# Mutating a nanobody against a RelE/StbE family toxin

The target is a bacterial type II toxin-antitoxin system mRNA interferase toxin of the RelE/StbE family.

Target sequence: MLKIRYSSRFKKDFKAIVKRGYDVKLLEEVLNLLVQEKVLPQKYLDHPLTGNYAGHRECHITPDWLLIYKIEGDILILSLTRTGTHSDLY

Starting nanobody, numbered sequentially along the chain: QVQLVESGGGLVQAGGSLRLSCAASGSITNVALMGWYRQAPGKERELVAAITDGGRTYYADSVKGRFTISRDNAKNTVYLQMNSLKPEDTAVYYCNFHERVRGGPPGKFNEYWGKGTPVTVSS

Predicted structure:
């Protein structure tokens, strides 16, 4: 199982989406799969990112709720980089 | 009460093109995500393409560069332009919409599926 690390920016992102009333259980479901290194179901639209986020992936926790993350398999770390809506992140 | 209706399927020779359309009948207002799935006989239904209300697109690797998804928000309609068709594209194609629940908590959606439109690509 991967160990989770949270970026400082992710912690702020997380507080914001909880304050808006998003269901944290939905994020937990995705994290449960990711820490086990399972392939995400297609509905999560999981895909690699490029540019400043090279090496990161993005998935949709819900159609409008995004998670940017990185798996550092060599050290068994799941890094949570950002979360929120598209306008929050881009 | 909302129904999604696909059209534009049919028989086409390999290398040909088809354009699928899917429109909602009934009252639907705020669709966050529209998508196309397909299911070949004996296989699981698979995602082909999806598009957000902001215009971001996603494609299965098997169709990248050949298929283009687009949407018309005013008509609540999604399109799939399928070019350079191959026999392995033969399937029933289904559209799928996720509508934001009005007055509900953020991140809640009504999900709708179309009845499917068959596409056959002959060699």
């Amino acid at each position: 199982m991967l160990k989770i690390r949270y970026s400082s920016r992710f912690k702020k992102d997380f507080k914001a989406i909880v304050k808006r009333g998003y269901d944290v259980k939905l994020l937990e479901e995705v994290l449960n799969l990711l820490v086990q290194e399972k392939v995400l179901p297609q509905k999560y639209l999981d895909h690699p990112l490029t540019g400043n986020y090279a090496g990161h992936r993005e998935c949709h926790i819900t159609p409008d709720w995004l998670l940017i993350y990185k798996i550092e398999g060599d050290i068994l770390i799941l890094s949570l980089t950002r979360t929120g809506t598209h306008s929050d992140l881009y | 009460q909302v129904q999604l209706v696909e059209s534009g399927g049919g028989l086409v020779q390999a290398g040909g093109s088809l354009r699928l359309s899917c429109a909602a009948s009934g009252s639907i207002t705020n669709v966050a995500l529209m998508g196309w799935y397909r299911q070949a006989p004996g296989k699981e239904r698979e995602l082909v393409a999806a598009i957000t209300d902001g215009g971001r697109t996603y494609y299965a690797d098997s169709v990248k560069g050949r298929f283009t998804i687009s949407r018309d928000n005013a008509k609540n309609t999604v399109y799939l332009q399928m070019n350079s068709l191959k026999p392995e594209d033969t399937a029933v194609y289904y559209c799928n919409f996720h509508e934001r629940v009005r007055g509900g908590p953020p991140g809640k959606f009504n999900e709708y599926w179309g009845k499917g439109t068959p596409v056959t690509v002959s060699s």

All structures here are predicted, and each verdict on binding is computed from them rather than measured.

## R56L

What happens when the binder's Arg56, in CDR2, becomes leucine?

Result: R56L brings a large predicted loss. Arg56 forms a salt bridge with the target's Glu58 and rests against its His86. Leucine is shorter and uncharged, so it cannot make that bridge. The mutant has no reliable docked position, which leaves its contacts unknown, and the starting design stays.

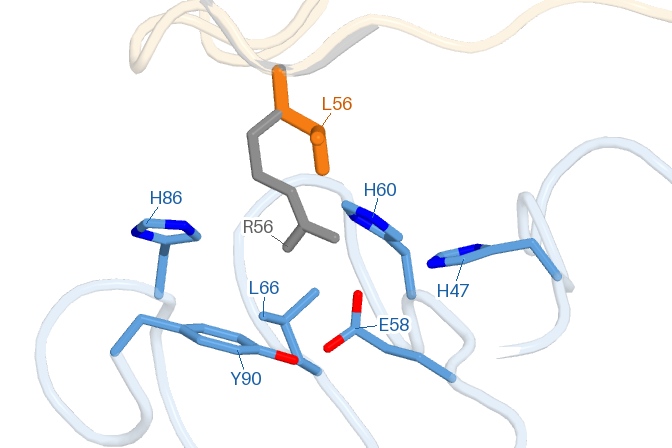
R56L laid onto the starting design's pose near Glu58, His60 and His86, with the old side chain gray, the new one orange and target residues blue. Throughout, dashed lines are the polar contacts of just the one model drawn; the description keeps to bonds found in a majority of the models.

## H98W

How does tryptophan fare in place of the binder's His98, in CDR3?

Result: H98W is a predicted gain and is carried forward. Both residues lie against the target's Pro63, but tryptophan's broader ring plausibly covers the proline better. The binder's Lys108 also gains a salt bridge with the target's Asp23, which may contribute.

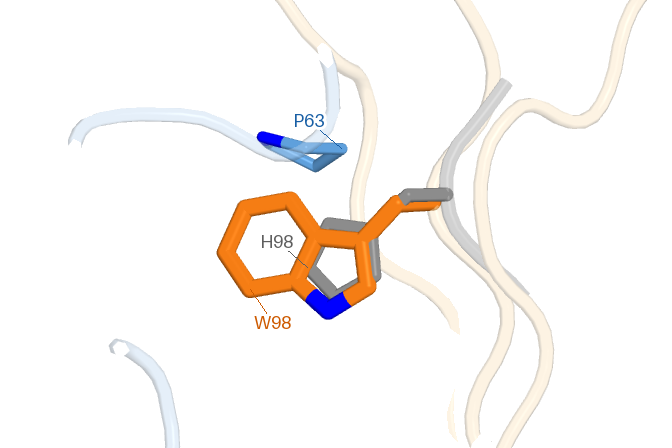
H98W with the target's Pro63.

## G54D

What does an aspartate do at the binder's Gly54, in CDR2?

Result: G54D gives a predicted gain and joins H98W in the best design so far. Gly54 has no consistent contact with the target, while Asp54 just brushes the target's His86. A carboxylate can interact favorably with histidine, but so slight a contact does not establish the cause.

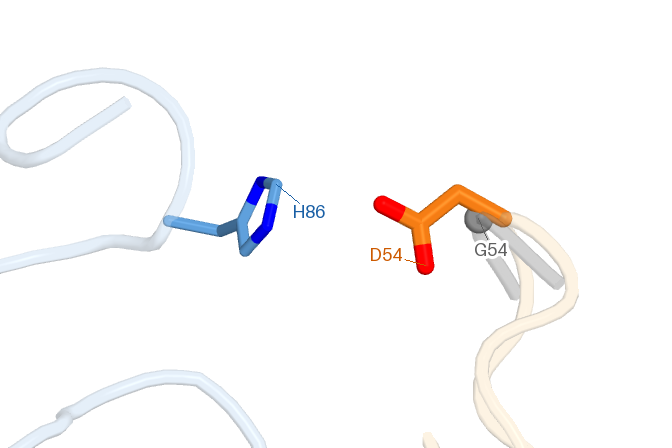
G54D with the target's His86.

## G107S

What follows from changing the binder's Gly107, in CDR3, to serine?

Result: A gain is predicted, so G107S is kept alongside H98W/G54D. Glycine only grazes the target's Tyr22 and Thr62. Serine settles against the target's Asp23 and hydrogen-bonds to its backbone. A small polar side chain seems well suited to this loop, enough to offset the contact lost between the binder's Pro106 and the target's Arg20.

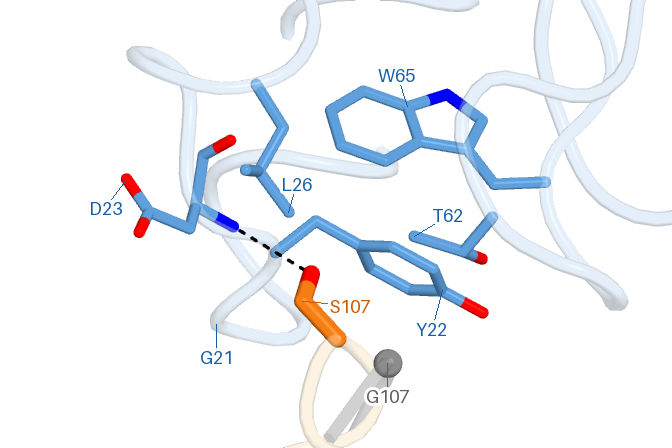
G107S with the target's Tyr22, Asp23 and Thr62.

## Y58M

How does the design respond to methionine at the binder's Tyr58, in CDR2?

Result: Y58M causes a large predicted loss against the best design so far, H98W/G54D/G107S. Tyrosine lies against the target's Leu45, His47 and His60 and hydrogen-bonds to His60. Methionine keeps the first two contacts but loses His60, probably because it lacks the ring and hydroxyl. New contacts, from the binder's Leu47 to the target's Leu45 and a hydrogen bond from its Arg56 to the target's His86, do not compensate.

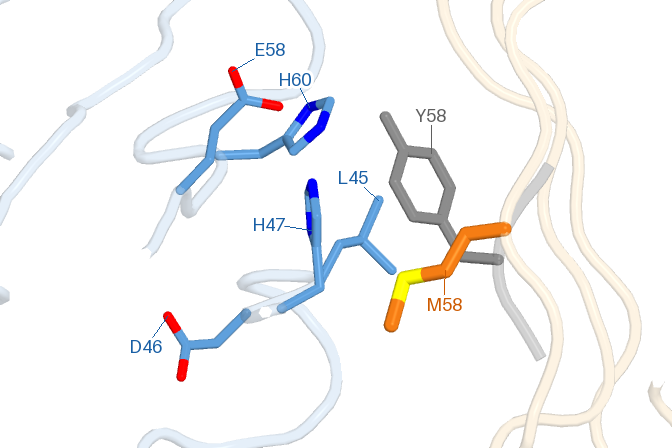
Y58M with the target's Leu45, His47 and His60.

## T52G

What is the effect of replacing the binder's Thr52, in CDR2, with glycine?

Result: The predicted loss is large, and T52G is dropped. Threonine makes only glancing contact with the target's His60, and glycine makes no steady contact. The binder's Arg56 even regains its salt bridge to the target's Glu58, which the best design so far lacks. The contacts do not explain the size of the loss; glycine may loosen CDR2.

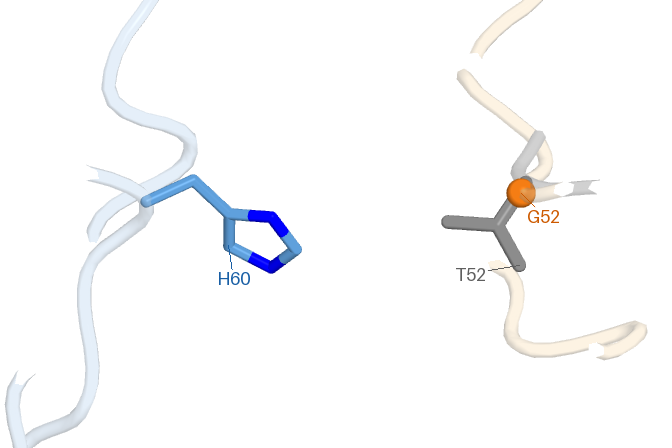
T52G with the target's His60.

## L33V

How does valine compare with the binder's Leu33, in CDR1?

Result: L33V is a predicted loss and is set aside. Leucine spans two nonpolar target residues, Leu45 and Pro63. Valine, one carbon shorter, reaches only Pro63, suggesting that length matters here. The binder's Ser107 also stops packing against the target's Asp23.

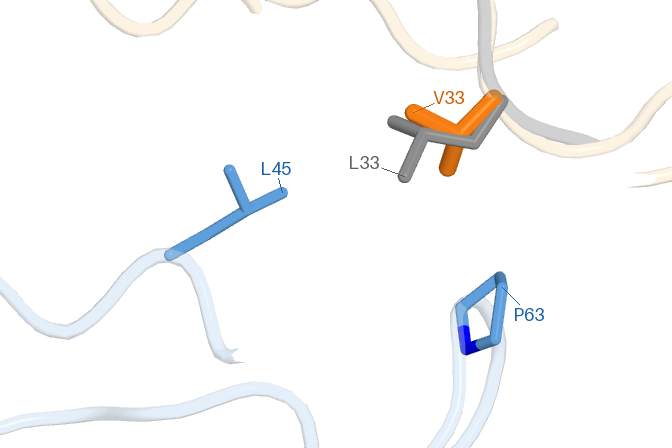
L33V with the target's Leu45 and Pro63.

## L33F

What happens with phenylalanine at the same binder position?

Result: L33F produces a large predicted loss, so Leu33 stays. Phenylalanine still touches the target's Leu45 and Pro63. Elsewhere, the binder's Asp54 settles against the target's His86, Arg56 bridges to the target's Glu58, and Arg100 takes over from Phe109 in packing against the target's Asp64. These contacts offer no clear explanation, but a bulky, rigid ring may fit this spot poorly.

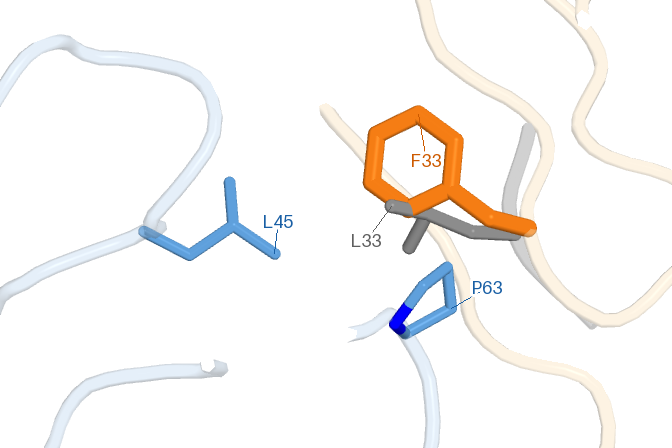
L33F with the target's Leu45 and Pro63.

## A32L

What does leucine do in place of the binder's Ala32, in CDR1?

Result: Predicted binding is essentially unchanged, and A32L is not kept. Alanine skims the target's Pro63 and Asp64, whereas leucine presses against Asp64. The binder's Phe109 loses its own contact with Asp64, and Ser107 picks up the target's Tyr22. This looks like an exchange of contacts, with a nonpolar side chain offering little to a charged aspartate.

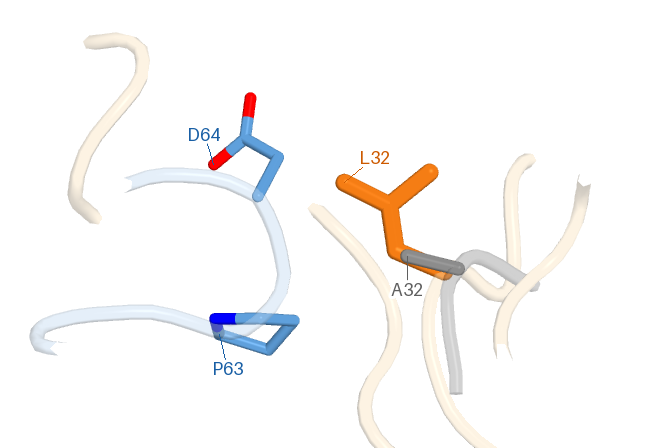
A32L with the target's Pro63 and Asp64.

## Y58L

How does leucine fare at the binder's Tyr58?

Result: Y58L leads to a predicted loss, milder than that of Y58M, and Tyr58 remains. Like methionine, leucine keeps the target's Leu45 and His47 but gives up both the packing and the hydrogen bond with His60. The binder's Leu47 again picks up the target's Leu45, while Ser107 loses its packing on the target's Asp23. Together, the two mutants suggest that nonpolar bulk cannot replace tyrosine's interaction with His60.

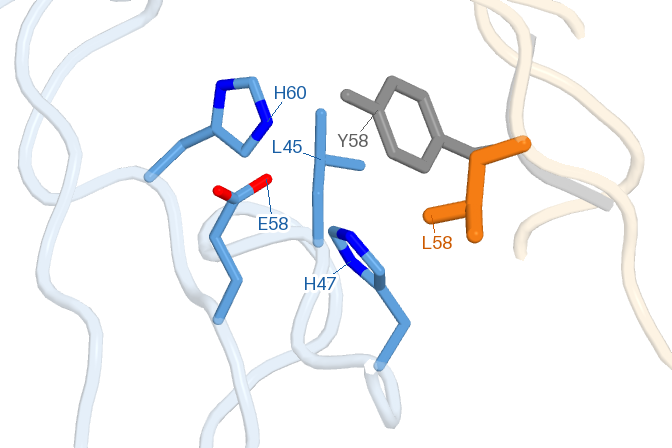
Y58L with the target's Leu45, His47 and His60.

## R100H

What follows when the binder's Arg100, in CDR3, becomes histidine?

Result: A large loss is predicted for R100H, which is discarded. Arginine forms a salt bridge with the target's Asp64. Histidine, shorter and mostly neutral, makes only a hydrogen bond to it, and the binder's Phe109 loses contact with Asp64 too. The aspartate appears to favor a full positive charge on a long side chain.

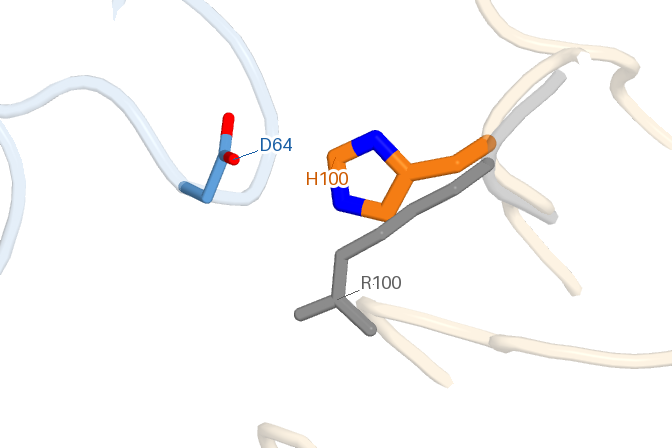
R100H with the target's Asp64.

## P106L

What is the effect of leucine at the binder's Pro106, in CDR3?

Result: P106L shows a large predicted loss and is not adopted. Proline nestles against the target's Gly21 and Tyr22, but leucine holds no steady contact with the target. Neighboring Ser107 also loses its packing on the target's Asp23. The larger side chain may keep this part of CDR3 from lying close to the target's loop.

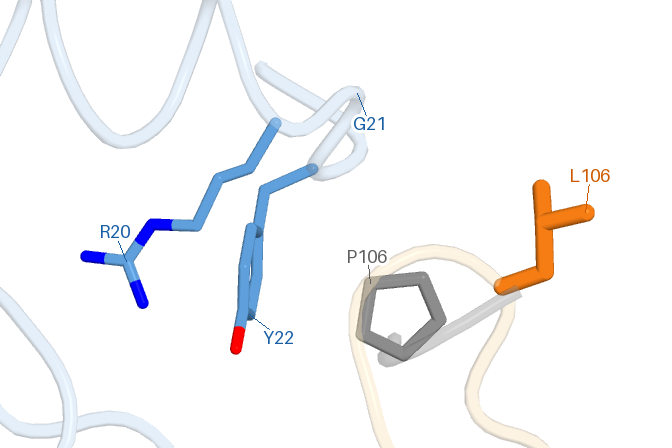
P106L with the target's Arg20, Gly21 and Tyr22.

## R56T

How does the design respond to threonine at the binder's Arg56?

Result: With R56T comes a large predicted loss, so Arg56 is retained. In the best design so far, arginine lies against the target's His86, and threonine barely reaches it. There is no steady salt bridge with the target's Glu58 to lose in this design, so arginine's reach probably matters, perhaps along with its charge.

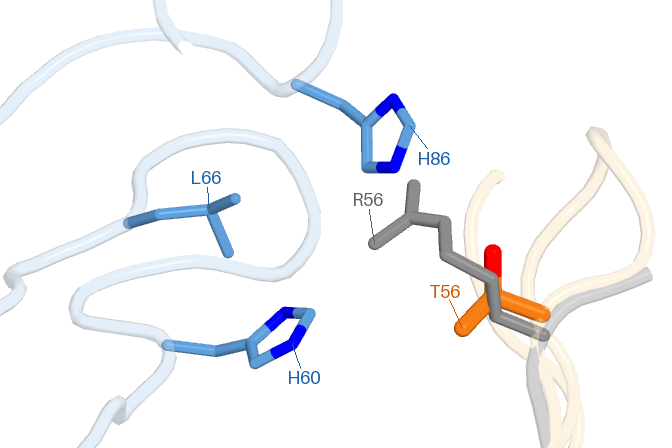
R56T with the target's His60, Leu66 and His86.

## P106G

What happens when the binder's Pro106 becomes glycine?

Result: P106G makes no appreciable predicted difference, and Pro106 stays. Proline's packing on the target's Gly21 and Tyr22 gives way to faint contacts with Tyr22, Thr62 and Asp64. The binder's Ser107 shifts its packing from the target's Asp23 to Tyr22 and Trp65, which may compensate. Taken with P106L, this suggests that the position needs a compact residue more than proline specifically.

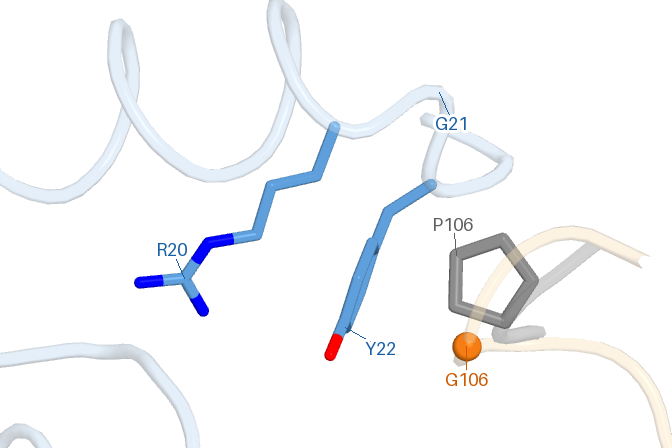
P106G with the target's Arg20, Gly21 and Tyr22.

## S107V

How does valine compare with the binder's Ser107?

Result: The mutation gives a predicted loss, and Ser107 is kept. Serine's packing on the target's Asp23 and its hydrogen bond to that residue's backbone both disappear, leaving valine with no lasting target contact. Neither valine nor the original glycine has a hydroxyl, which supports the idea that serine's advantage is its polar contact.

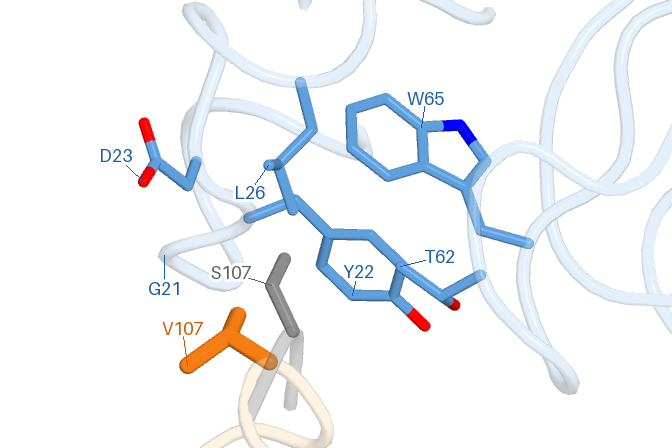
S107V with the target's Tyr22, Asp23 and Thr62.

## R56G

What does glycine do at the binder's Arg56?

Result: R56G is a large predicted loss and is left behind. Arginine's contact with the target's His86 vanishes, and glycine finds no replacement. Leucine, threonine and glycine differ chemically, yet all are shorter than arginine and uncharged. Length and charge are therefore both plausible causes, and these mutants cannot separate them.

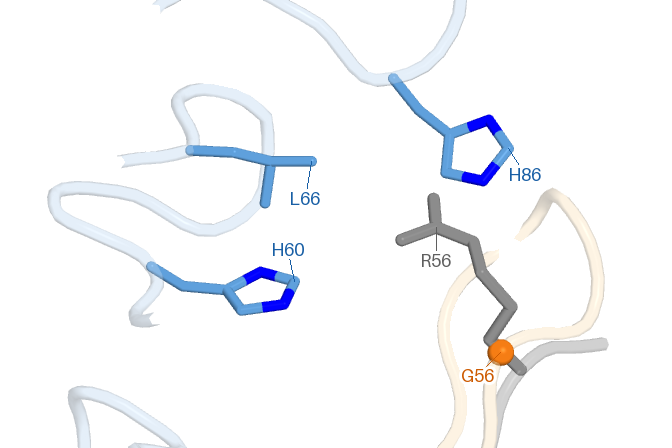
R56G with the target's His60, Leu66 and His86.

## L33M

How does methionine fare in place of the binder's Leu33?

Result: The prediction for L33M is about level with the best design so far, which stays as it is. Methionine preserves both contacts, with the target's Leu45 and Pro63. The binder's Leu47 adds a contact with the target's Leu45, while Ser107 loses its packing on the target's Asp23. Methionine seems long enough to span the patch, unlike valine, and more adaptable than phenylalanine.

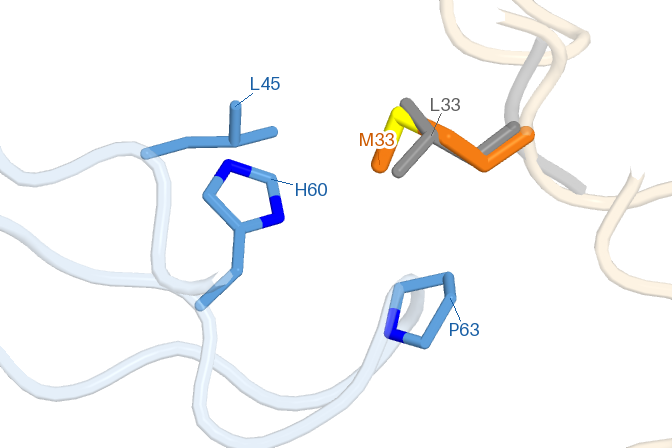
L33M with the target's Leu45, His60 and Pro63.

## The final design

The best design overall is H98W/G54D/G107S. It shows a large predicted gain over the starting nanobody, and its interface is modelled with confidence.

Final sequence: QVQLVESGGGLVQAGGSLRLSCAASGSITNVALMGWYRQAPGKERELVAAITDDGRTYYADSVKGRFTISRDNAKNTVYLQMNSLKPEDTAVYYCNFWERVRGGPPSKFNEYWGKGTPVTVSS

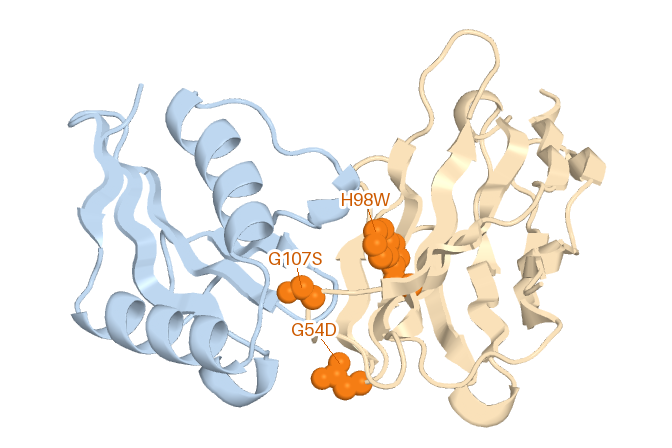
The whole final complex, with the target pale blue, the binder pale orange and the side chains changed by H98W/G54D/G107S as orange spheres.

## What this target wants from a binder

Around the target's Leu45 and Pro63, the predictions favor well-fitted nonpolar side chains. Binder position 33 does best with leucine or methionine, while the shorter valine and the bulkier phenylalanine are disfavored. Position 98 prefers tryptophan to histidine against Pro63. The binder's Leu47, Ala50 and Phe109 also contact the target, at Gln42, Leu45 and Thr62 to Asp64 respectively, but their preferences are untested.

On the CDR2 side, the predictions favor the binder's Tyr58, whose ring and hydroxyl suit the target's His60, and the long, charged Arg56 against the target's His86. Aspartate is preferred to glycine at binder position 54, and threonine to glycine at 52, although their light contacts leave the reasons uncertain.

In CDR3, the predictions favor the binder's Arg100 as a charged partner for the target's Asp64. Along the target's loop from Gly21 to Asp23, they favor a compact proline or glycine at binder position 106 and a hydrogen-bonding serine at 107.

The changes to avoid, by these predictions, are shortening or neutralizing the two arginines, replacing Tyr58 with an aliphatic residue, and placing branched nonpolar side chains at 106 or 107. Extra contacts alone do not ensure a predicted gain, as L33F shows.